The target was an ADF-H domain-containing protein from Nocardia.

Target sequence (residues cited without a prefix): MHLSLDSAHGELDDFLADRVPNRYVRLRLRDEHTISPMDDGVAASFDDLLDDLPEAEACWVLVHFGYADSDGDRIIEPVILSWAPPAMRGSAGAQLVLGARDIALRLTEPVPQILLTRRMSHQDVAQFLRSRH

Starting antibody Fv (heavy chain H:, light chain L:, each numbered sequentially): VH: DVQLQESGPSLVKPSQTLSLTCSVTGDSITNYSWSWIRKFPGNRLEYMGYVSVRGNTNYNPSLKSRISITRDTSKNQYYLDLNSVTTEDTATYYCANRNGNYWGQGTLVTVSA VL: DIVLTQSPATLSVTPGNSVSLSCRASQSIGNLLHWYQQKSHESPRLLIKFASRLLSGIPSRFSGSGSGTDFTLSINSVETEDFGMYFCQQALRVIFTFGGGTKLEIK

Predicted structure:
Amino acid sequence: MHLSLDSAHGELDDFLADRVPNRYVRLRLRDEHTISPMDDGVAASFDDLLDDLPEAEACWVLVHFGYADSDGDRIIEPVILSWAPPAMRGSAGAQLVLGARDIALRLTEPVPQILLTRRMSHQDVAQFLRSRH
Amino acid sequence: DVQLQESGPSLVKPSQTLSLTCSVTGDSITNYSWSWIRKFPGNRLEYMGYVSVRGNTNYNPSLKSRISITRDTSKNQYYLDLNSVTTEDTATYYCANRNGNYWGQGTLVTVSA
Amino acid sequence: DIVLTQSPATLSVTPGNSVSLSCRASQSIGNLLHWYQQKSHESPRLLIKFASRLLSGIPSRFSGSGSGTDFTLSINSVETEDFGMYFCQQALRVIFTFGGGTKLEIK
């Protein structure tokens, strides 16, 4: 079973073309079968992007995540952040995983998913990504 | 379909506060970031700032000491307050979502004694 | 501050001819540039996002190109409804800036 991304193709293509730190696309489940965009742009900081996560709605955030690797080199890496507010954690999990899979397939490159069931700072995400290498 | 409409006074005296309302219909204001933009005589556009999805604000540094953007989610409205206006603040003021897909019609505000 | 310089300031054209409008950024902004049209007594209308992405409902005679610092809006076979102001906008910084605009007018 696949969720439809028909209404988001443009935003996803723009995201892939604009590989700058904190470039983002926010997506929500519009109905049981469709993922649609909420907004896109460049955030002031990664932490500001997290502060804008919805309190009553699950969503996905694609972001070009900028950090320094263990050698100090600057890396910009696409990441899918899957968000479920606390009230929806038990009910949204399967849809978040399914949606992230369908988004990653559309992006045509490997993109790590990070499930945000708890607070993660920029440093937490950077450490997670470093540990995968 | 999302629609935006500006409202407020068309004439403001120098040193007063310019206060505008943007009324949004067709979607919840909690789904987007919302901006104020102004167009001066002579066709220069200035991005004034925005309020984010969760209510955080970012302001143009040239206005930071004078500008406030707030919202009332229960009324589906957001607001511009610009303090201590001068004749140089005479412009057409627009509300818009941050992505630029939806704009109000604009409202001319003249600052004059 | 990212400064956008639009040229020419005014472009006079006979309907049916094609034109190109220039926007130059003071530093690289990748593809993070948008184009707006504004006719007299109307609000700005977004034409093109991210340098080249034509929005739904915008006539196909409009196109955008460029990246980095140099960007072009092209109108193939200008029609009478196309006359007005055209602005570019950078979307790299949190606080957007606009170019000074190009006025497209009838020759």

All structures and outcomes here were predicted by computation, and none was tested by experiment.

## Step 1: H:S33G

H:Ser33, in CDR-H1, had no steady contact with the target. H:S33G appeared highly beneficial to predicted binding and became the working design. The glycine only grazed Asp52, but H:Val53 gained a backbone hydrogen bond to that residue, and H:Arg98 formed salt bridges with Asp48 and Asp52. Removing the serine side chain probably let its neighbours settle against this acidic helix.

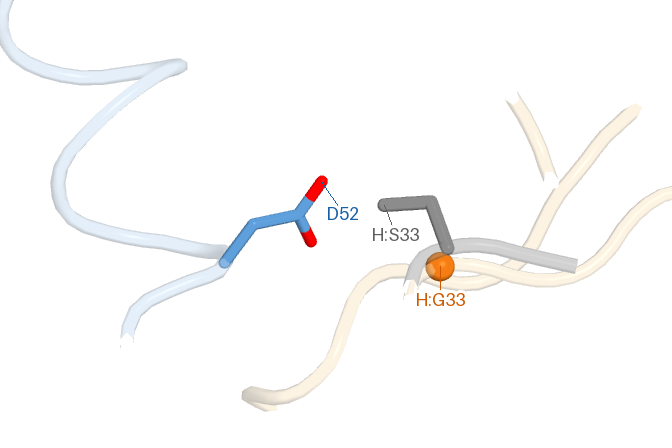
H:S33G near Asp52, with the old binder overlaid on the new pose, the old side chain gray, the new residue orange and the target blue. These views use one predicted model apiece and draw its polar contacts as dashes; the discussion ignores those that don't recur across predictions.

## Step 2: H:G33H + L:N31H + L:K49H

H:Gly33 grazed Asp52, L:Asn31 hydrogen-bonded to Asp18, and the framework residue L:Lys49 held Asp40 by a salt bridge and a hydrogen bond. The predicted verdict was neutral for binding, and the working design stood. In a shifted pose, H:His33 bonded to Tyr24 and Asp39, and L:His31 kept hold of Asp18. The Asp40 bridge and two CDR-H1 backbone bonds were lost, so gains and losses may have cancelled.

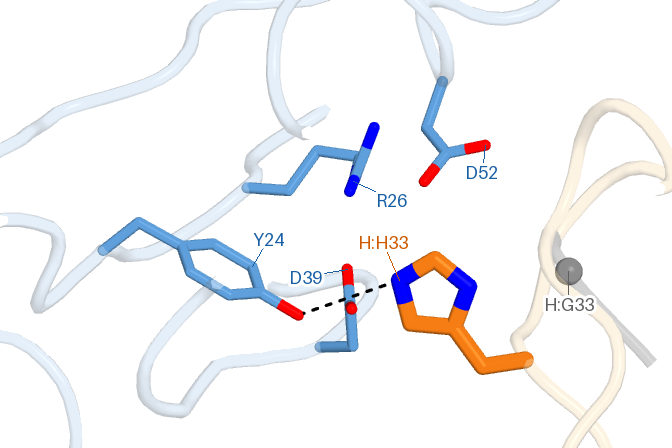
H:G33H with Tyr24, Arg26, Asp39 and Asp52.

## Step 3: H:D27E + H:N31Q

H:Asp27 bridged to Arg28, while H:Asn31 lay against Met38 and hydrogen-bonded to Arg26 and Glu57. Binding was predicted to weaken relative to the working design. Both longer side chains kept their polar partners, but the Met38 contact disappeared, as did the backbone bond between H:Thr30 and Glu55. The extra length may have displaced a closely fitted loop.

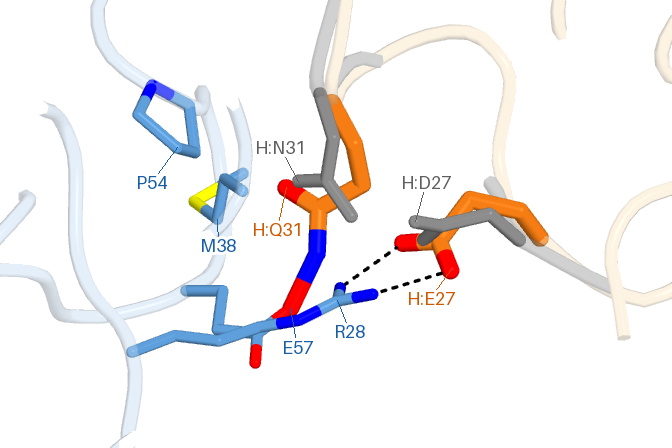
H:D27E + H:N31Q with Arg28, Met38, Pro54 and Glu57.

## Step 4: H:R98M

H:Arg98, in CDR-H3, formed salt bridges with Asp48 and Asp52. H:R98M appeared detrimental to predicted binding and was dropped. Methionine made only faint contact with Asp52. It offered length without charge, which suggested that these carboxylates needed a positive partner.

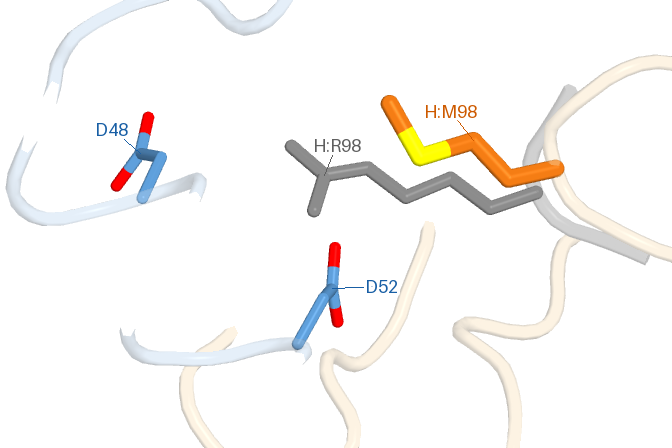
H:R98M with Asp48 and Asp52.

## Step 5: H:V53Q + H:R54N + H:Y102I

In CDR-H2, H:Val53 nestled against Asp52, Pro54 and Glu55, and H:Arg54 bonded to the backbone of Asp51 and Leu53. H:Tyr102 brushed Met38. The variant was predicted to be strongly destabilizing for binding. The pose moved, leaving H:Gln53 with glancing contacts and H:Ile102 with none that lasted, although H:Asn54 still reached both backbone partners. Losing the valine's fit was a plausible cause, but the three replacements could not be separated.

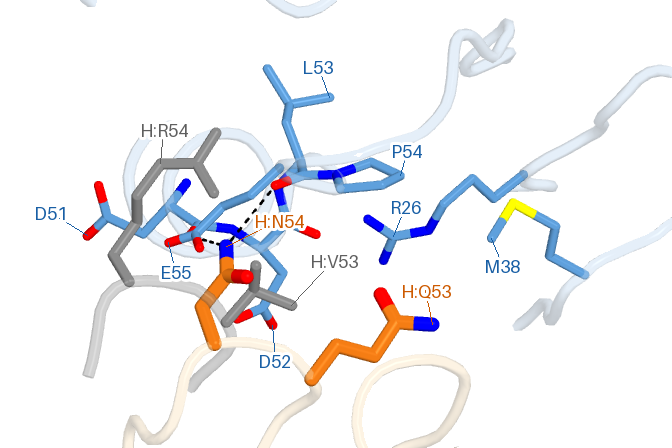
H:V53Q + H:R54N with Arg26, Met38 and the stretch from Asp51 to Glu55.

## Step 6: H:N31S + L:L32Y

H:Asn31 touched Arg26, Met38 and Glu57, and L:Leu32, in CDR-L1, rested on Val42. Predicted binding was essentially unchanged, and neither replacement was kept. Serine preserved the bonds to Arg26 and Glu57, apparently being small and polar enough to stand in for asparagine. The tyrosine gained a hydrogen bond to Asp18 while L:Asn31 lost its own, perhaps an even exchange.

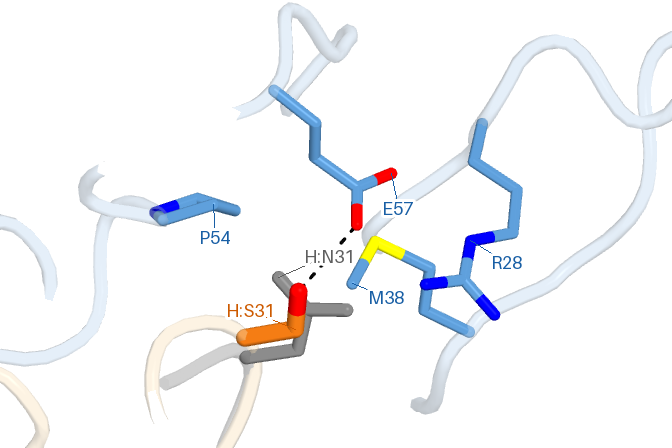
H:N31S with Arg28, Met38, Pro54 and Glu57.

## Step 7: H:N31H

H:Asn31, with its backbone bond to Arg26 and its contacts with Met38 and Glu57, was now replaced alone. H:N31H appeared severely detrimental to predicted binding. Histidine still reached Met38 and Glu57, but the Arg26 bond and the backbone bond from H:Thr30 to Glu55 were gone. Together with the serine and glutamine variants, this suggested that the site had little room beyond an asparagine.

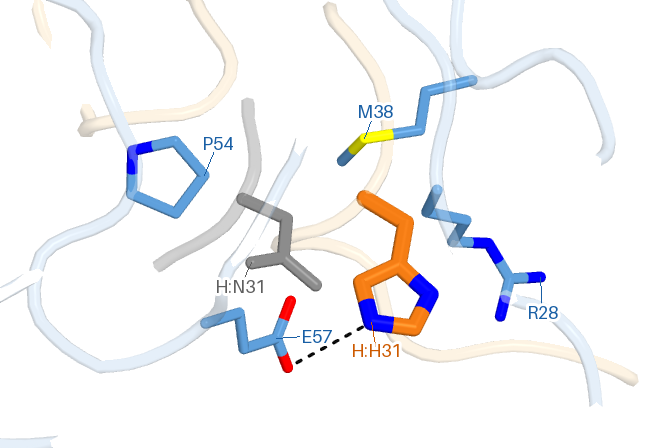
H:N31H with Arg28, Met38, Pro54 and Glu57.

## Step 8: H:V53R + L:K49S + L:F50H

H:Val53 sat against Asp52, Pro54 and Glu55, L:Lys49 paired with Asp40, and L:Phe50 covered Arg23, Gly41 and Val42. The computed verdict was strongly destabilizing for binding. No reliable pose emerged, so new contacts could not be read. Altering well-placed residues on both chains at once may have left too little to anchor the antibody.

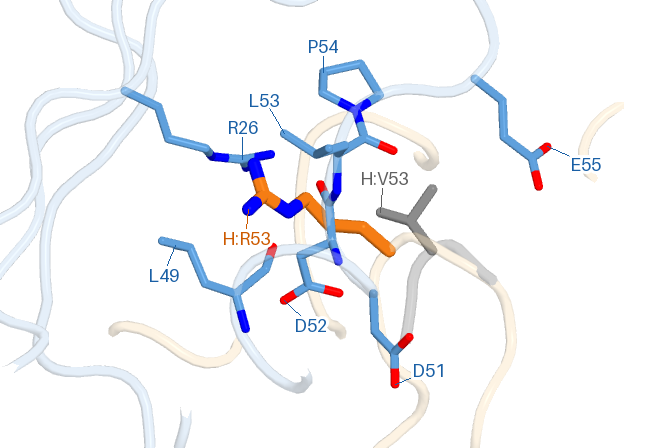
H:V53R overlaid on the working design's pose, with Arg26, Asp52, Pro54 and Glu55.

## Step 9: H:V53M + H:N56S

H:Val53 bonded to Asp52 through its backbone and touched Pro54 and Glu55, while H:Asn56 hydrogen-bonded to Asp51. Predicted binding fell far below that of the working design. The pose shifted, methionine lay against Arg26, and serine found no lasting partner. Hydrophobic character at H:53 was seemingly not enough, though the lost Asp51 bond could also have mattered.

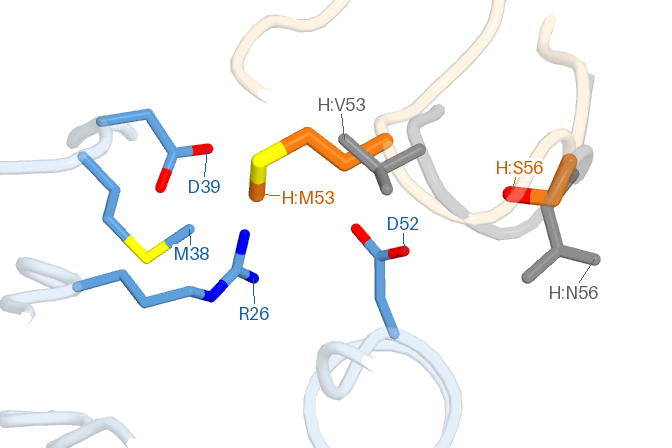
H:V53M + H:N56S with Arg26, Met38, Asp39 and Asp52, the old binder overlaid on the new pose.

## Step 10: H:V53H

H:Val53 alone was replaced, at its seat against Asp52, Pro54 and Glu55. H:V53H appeared highly detrimental to predicted binding. Histidine hydrogen-bonded to Arg26 and the Asp52 backbone, but the pose moved and CDR-H1 lost its backbone bonds to Arg26 and Glu55. Every variant with a larger residue here had fared much worse, so valine's compact shape probably let both loops seat together.

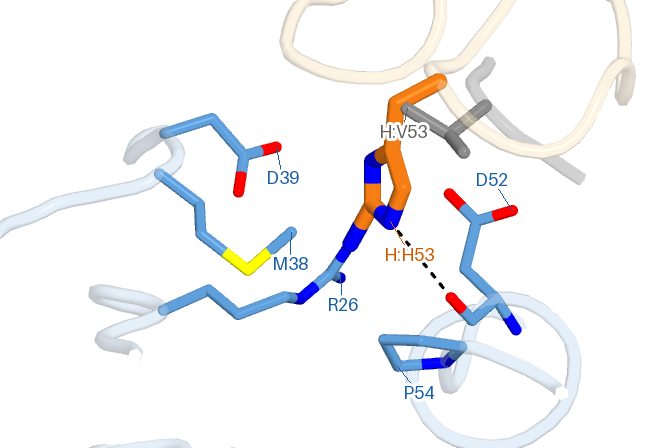
H:V53H with Arg26, Met38, Asp52 and Pro54, the old binder overlaid on the new pose.

## Step 11: H:S52L + L:N31S

H:Ser52 only skimmed Asp51 and Asp52, and L:Asn31 hydrogen-bonded to Asp18. The pair was predicted to be stabilizing for binding and entered the working design. Leucine lay across Asp48, Asp51 and Asp52, and serine kept the Asp18 bond. H:Gly33 gained a backbone bond to Asp52, although H:Arg98 lost its bridge to Asp48. Fuller packing along the helix was a likely reason, since even acidic residues offer carbon surface, but neither replacement was tried alone.

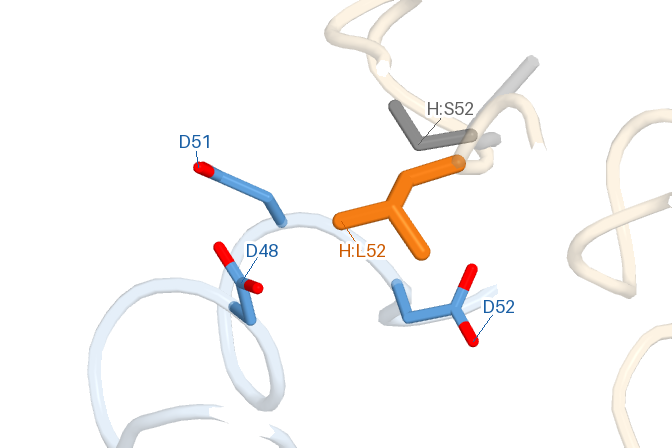
H:S52L with Asp48, Asp51 and Asp52.

## Step 12: H:N101R

H:Asn101, in CDR-H3, made no lasting target contact. Predicted binding stayed about level, and the asparagine was retained. Arginine found no partner either, so its charge presumably sat too far away to help. H:Asn99 lost its hydrogen bonds to Tyr24, Asp39 and Asp40, while new contacts elsewhere, including a bridge from L:Lys49 to Glu11, may have compensated.

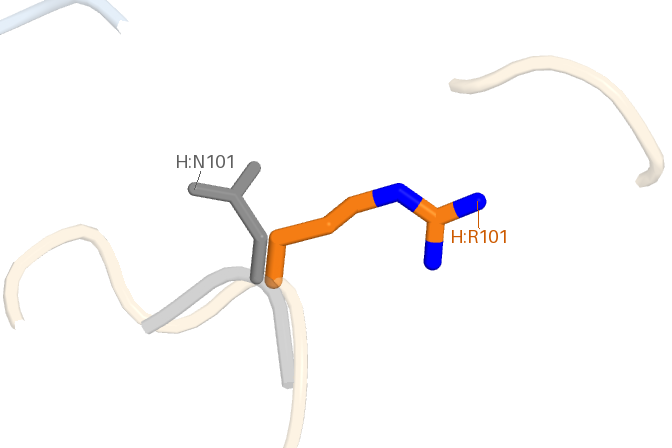
H:N101R, with no target residue close enough to draw.

## Step 13: L:S31L + L:L32R + L:F50L

L:Ser31 bonded to Asp18, L:Leu32 touched Asp18, Val20 and Val42, and L:Phe50 lay against Asp14, Arg23 and Asp40. The combination appeared inconsequential for predicted binding and was not kept. L:Arg32 formed a salt bridge with Asp18, but L:Leu31 only brushed Ala17 and L:Leu50 retained just Asp14. The new charge pair possibly offset the lost packing and hydrogen bond.

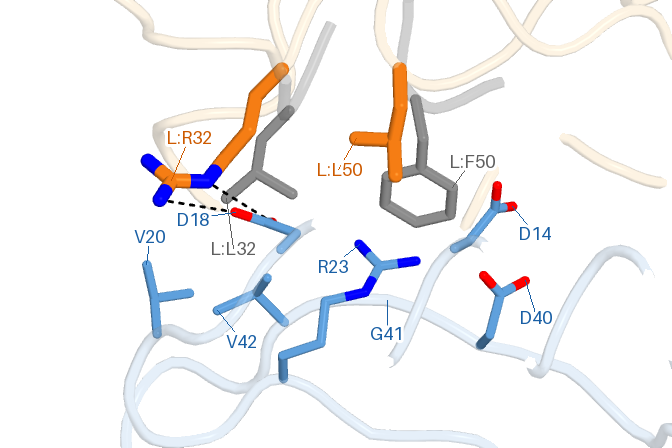
L:L32R + L:F50L with Asp14, Asp18, Val20, Arg23, Asp40 and Val42.

## Step 14: H:R54D + H:N99G + L:L92M

H:Arg54 gripped Asp51 and Leu53 and bridged to Glu55. H:Asn99 bonded to Tyr24, Asp39 and Asp40, and L:Leu92 grazed Val20 and Val42. The predicted verdict was severely destabilizing for binding, and the complex could not be placed with confidence. Aspartate would have faced an acidic patch, and glycine could not supply side-chain hydrogen bonds, so either might have contributed.

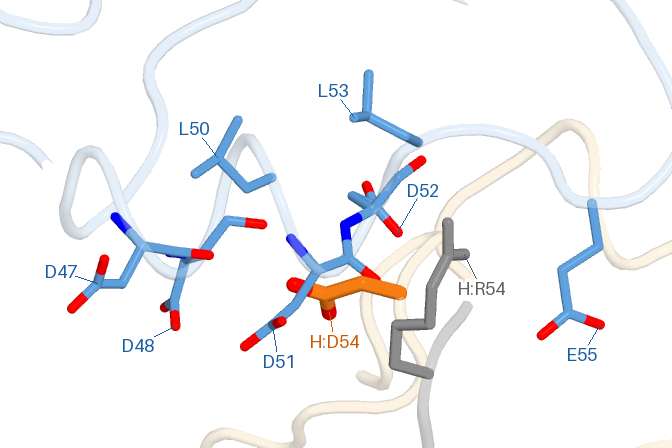
H:R54D overlaid on the working design's pose, with Asp48, Asp51, Asp52, Leu53 and Glu55.

## Step 15: L:L92I

L:Leu92, in CDR-L3, made only light contact with Val20 and Val42. Computed binding was about the same, and the working design stood. Isoleucine just reached Val42, and exchanging similar side chains at the rim probably changed little.

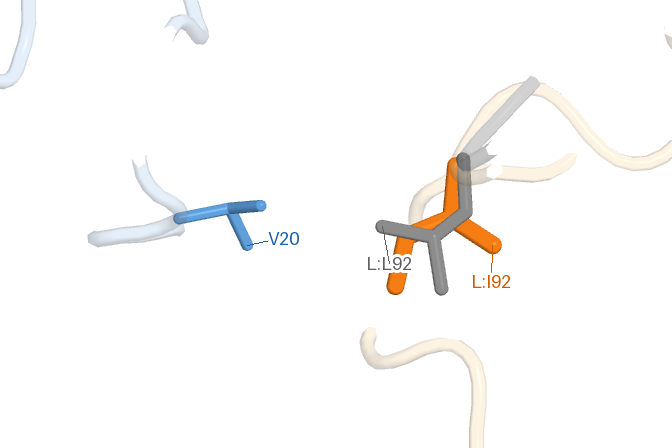
L:L92I with Val20.

## Step 16: H:T30L + L:L32V + L:V94R

H:Thr30 shared a backbone bond with Glu55, L:Leu32 touched Asp18, Val20 and Val42, and L:Val94 rested on Ala44. The trio appeared beneficial to predicted binding and was carried forward. H:Leu30 kept the backbone bond and added packing on Glu55, while L:Val32 still covered both valines. L:Arg94 retained Ala44 and bridged to Asp48, which H:Arg98 had released in step 11. The added packing and charge pair may both have helped, though their shares were unknown.

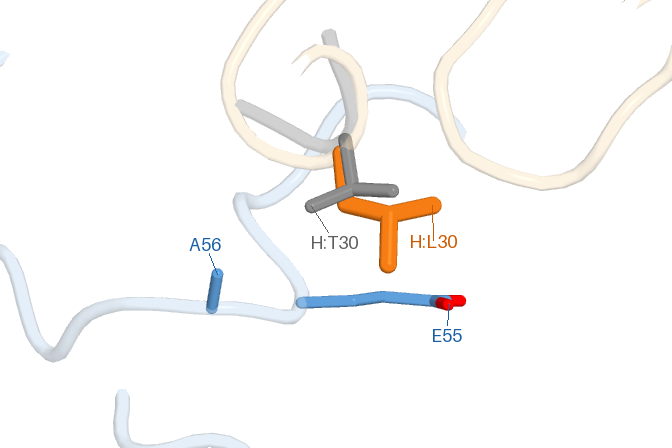
H:T30L with Glu55 and Ala56.

## What the target favored

The best design carried H:T30L + H:S33G + H:S52L + L:N31S + L:L32V + L:V94R. It was predicted to bind far better than the start, with a confidently modelled interface.

Final sequence: VH: DVQLQESGPSLVKPSQTLSLTCSVTGDSILNYGWSWIRKFPGNRLEYMGYVLVRGNTNYNPSLKSRISITRDTSKNQYYLDLNSVTTEDTATYYCANRNGNYWGQGTLVTVSA VL: DIVLTQSPATLSVTPGNSVSLSCRASQSIGSVLHWYQQKSHESPRLLIKFASRLLSGIPSRFSGSGSGTDFTLSINSVETEDFGMYFCQQALRRIFTFGGGTKLEIK

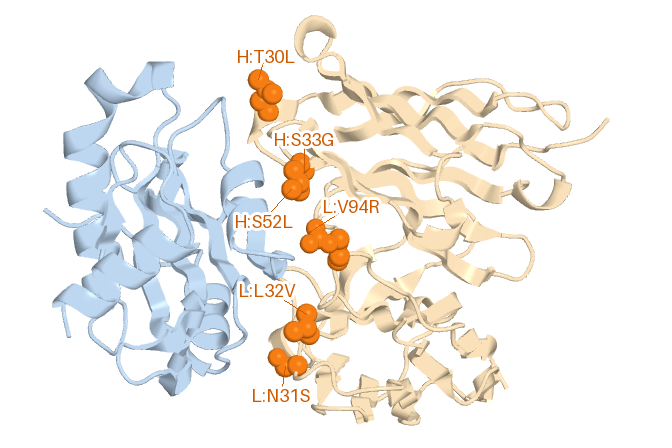
The final complex, with the target pale blue, the binder pale orange and the side chains changed from the start as orange spheres.

The predictions favored positive side chains placed directly against the target's carboxylates: H:Arg98 at Asp52, L:Arg94 at Asp48, L:Lys49 at Asp40, and L:Arg53 at Glu11, Asp14 and Asp40. Of these, only H:Arg98 was tested alone.

They also favored a close heavy-chain fit from Asp51 to Glu57, with glycine at H:33, compact valine at H:53 and a small polar residue at H:31. Leucines at H:30 and H:52, each introduced alongside other replacements, added packing. H:Arg54 and H:Asn56 held Asp51, and H:Asn99 bonded to Tyr24, Asp39 and Asp40. The light chain seemed more tolerant, ending with a hydrogen-bond donor at L:31 for Asp18 and nonpolar residues at L:32 and L:50 over Val42.

The predictions argued against enlarging H:31 or H:53, removing the charge at H:98 and, less certainly, putting an acid at H:54 or stripping the side chain from H:99. New side-chain bonds did not make up for shifting CDR-H1 off its backbone contacts in step 10, and an added charge with no partner in reach brought no predicted gain.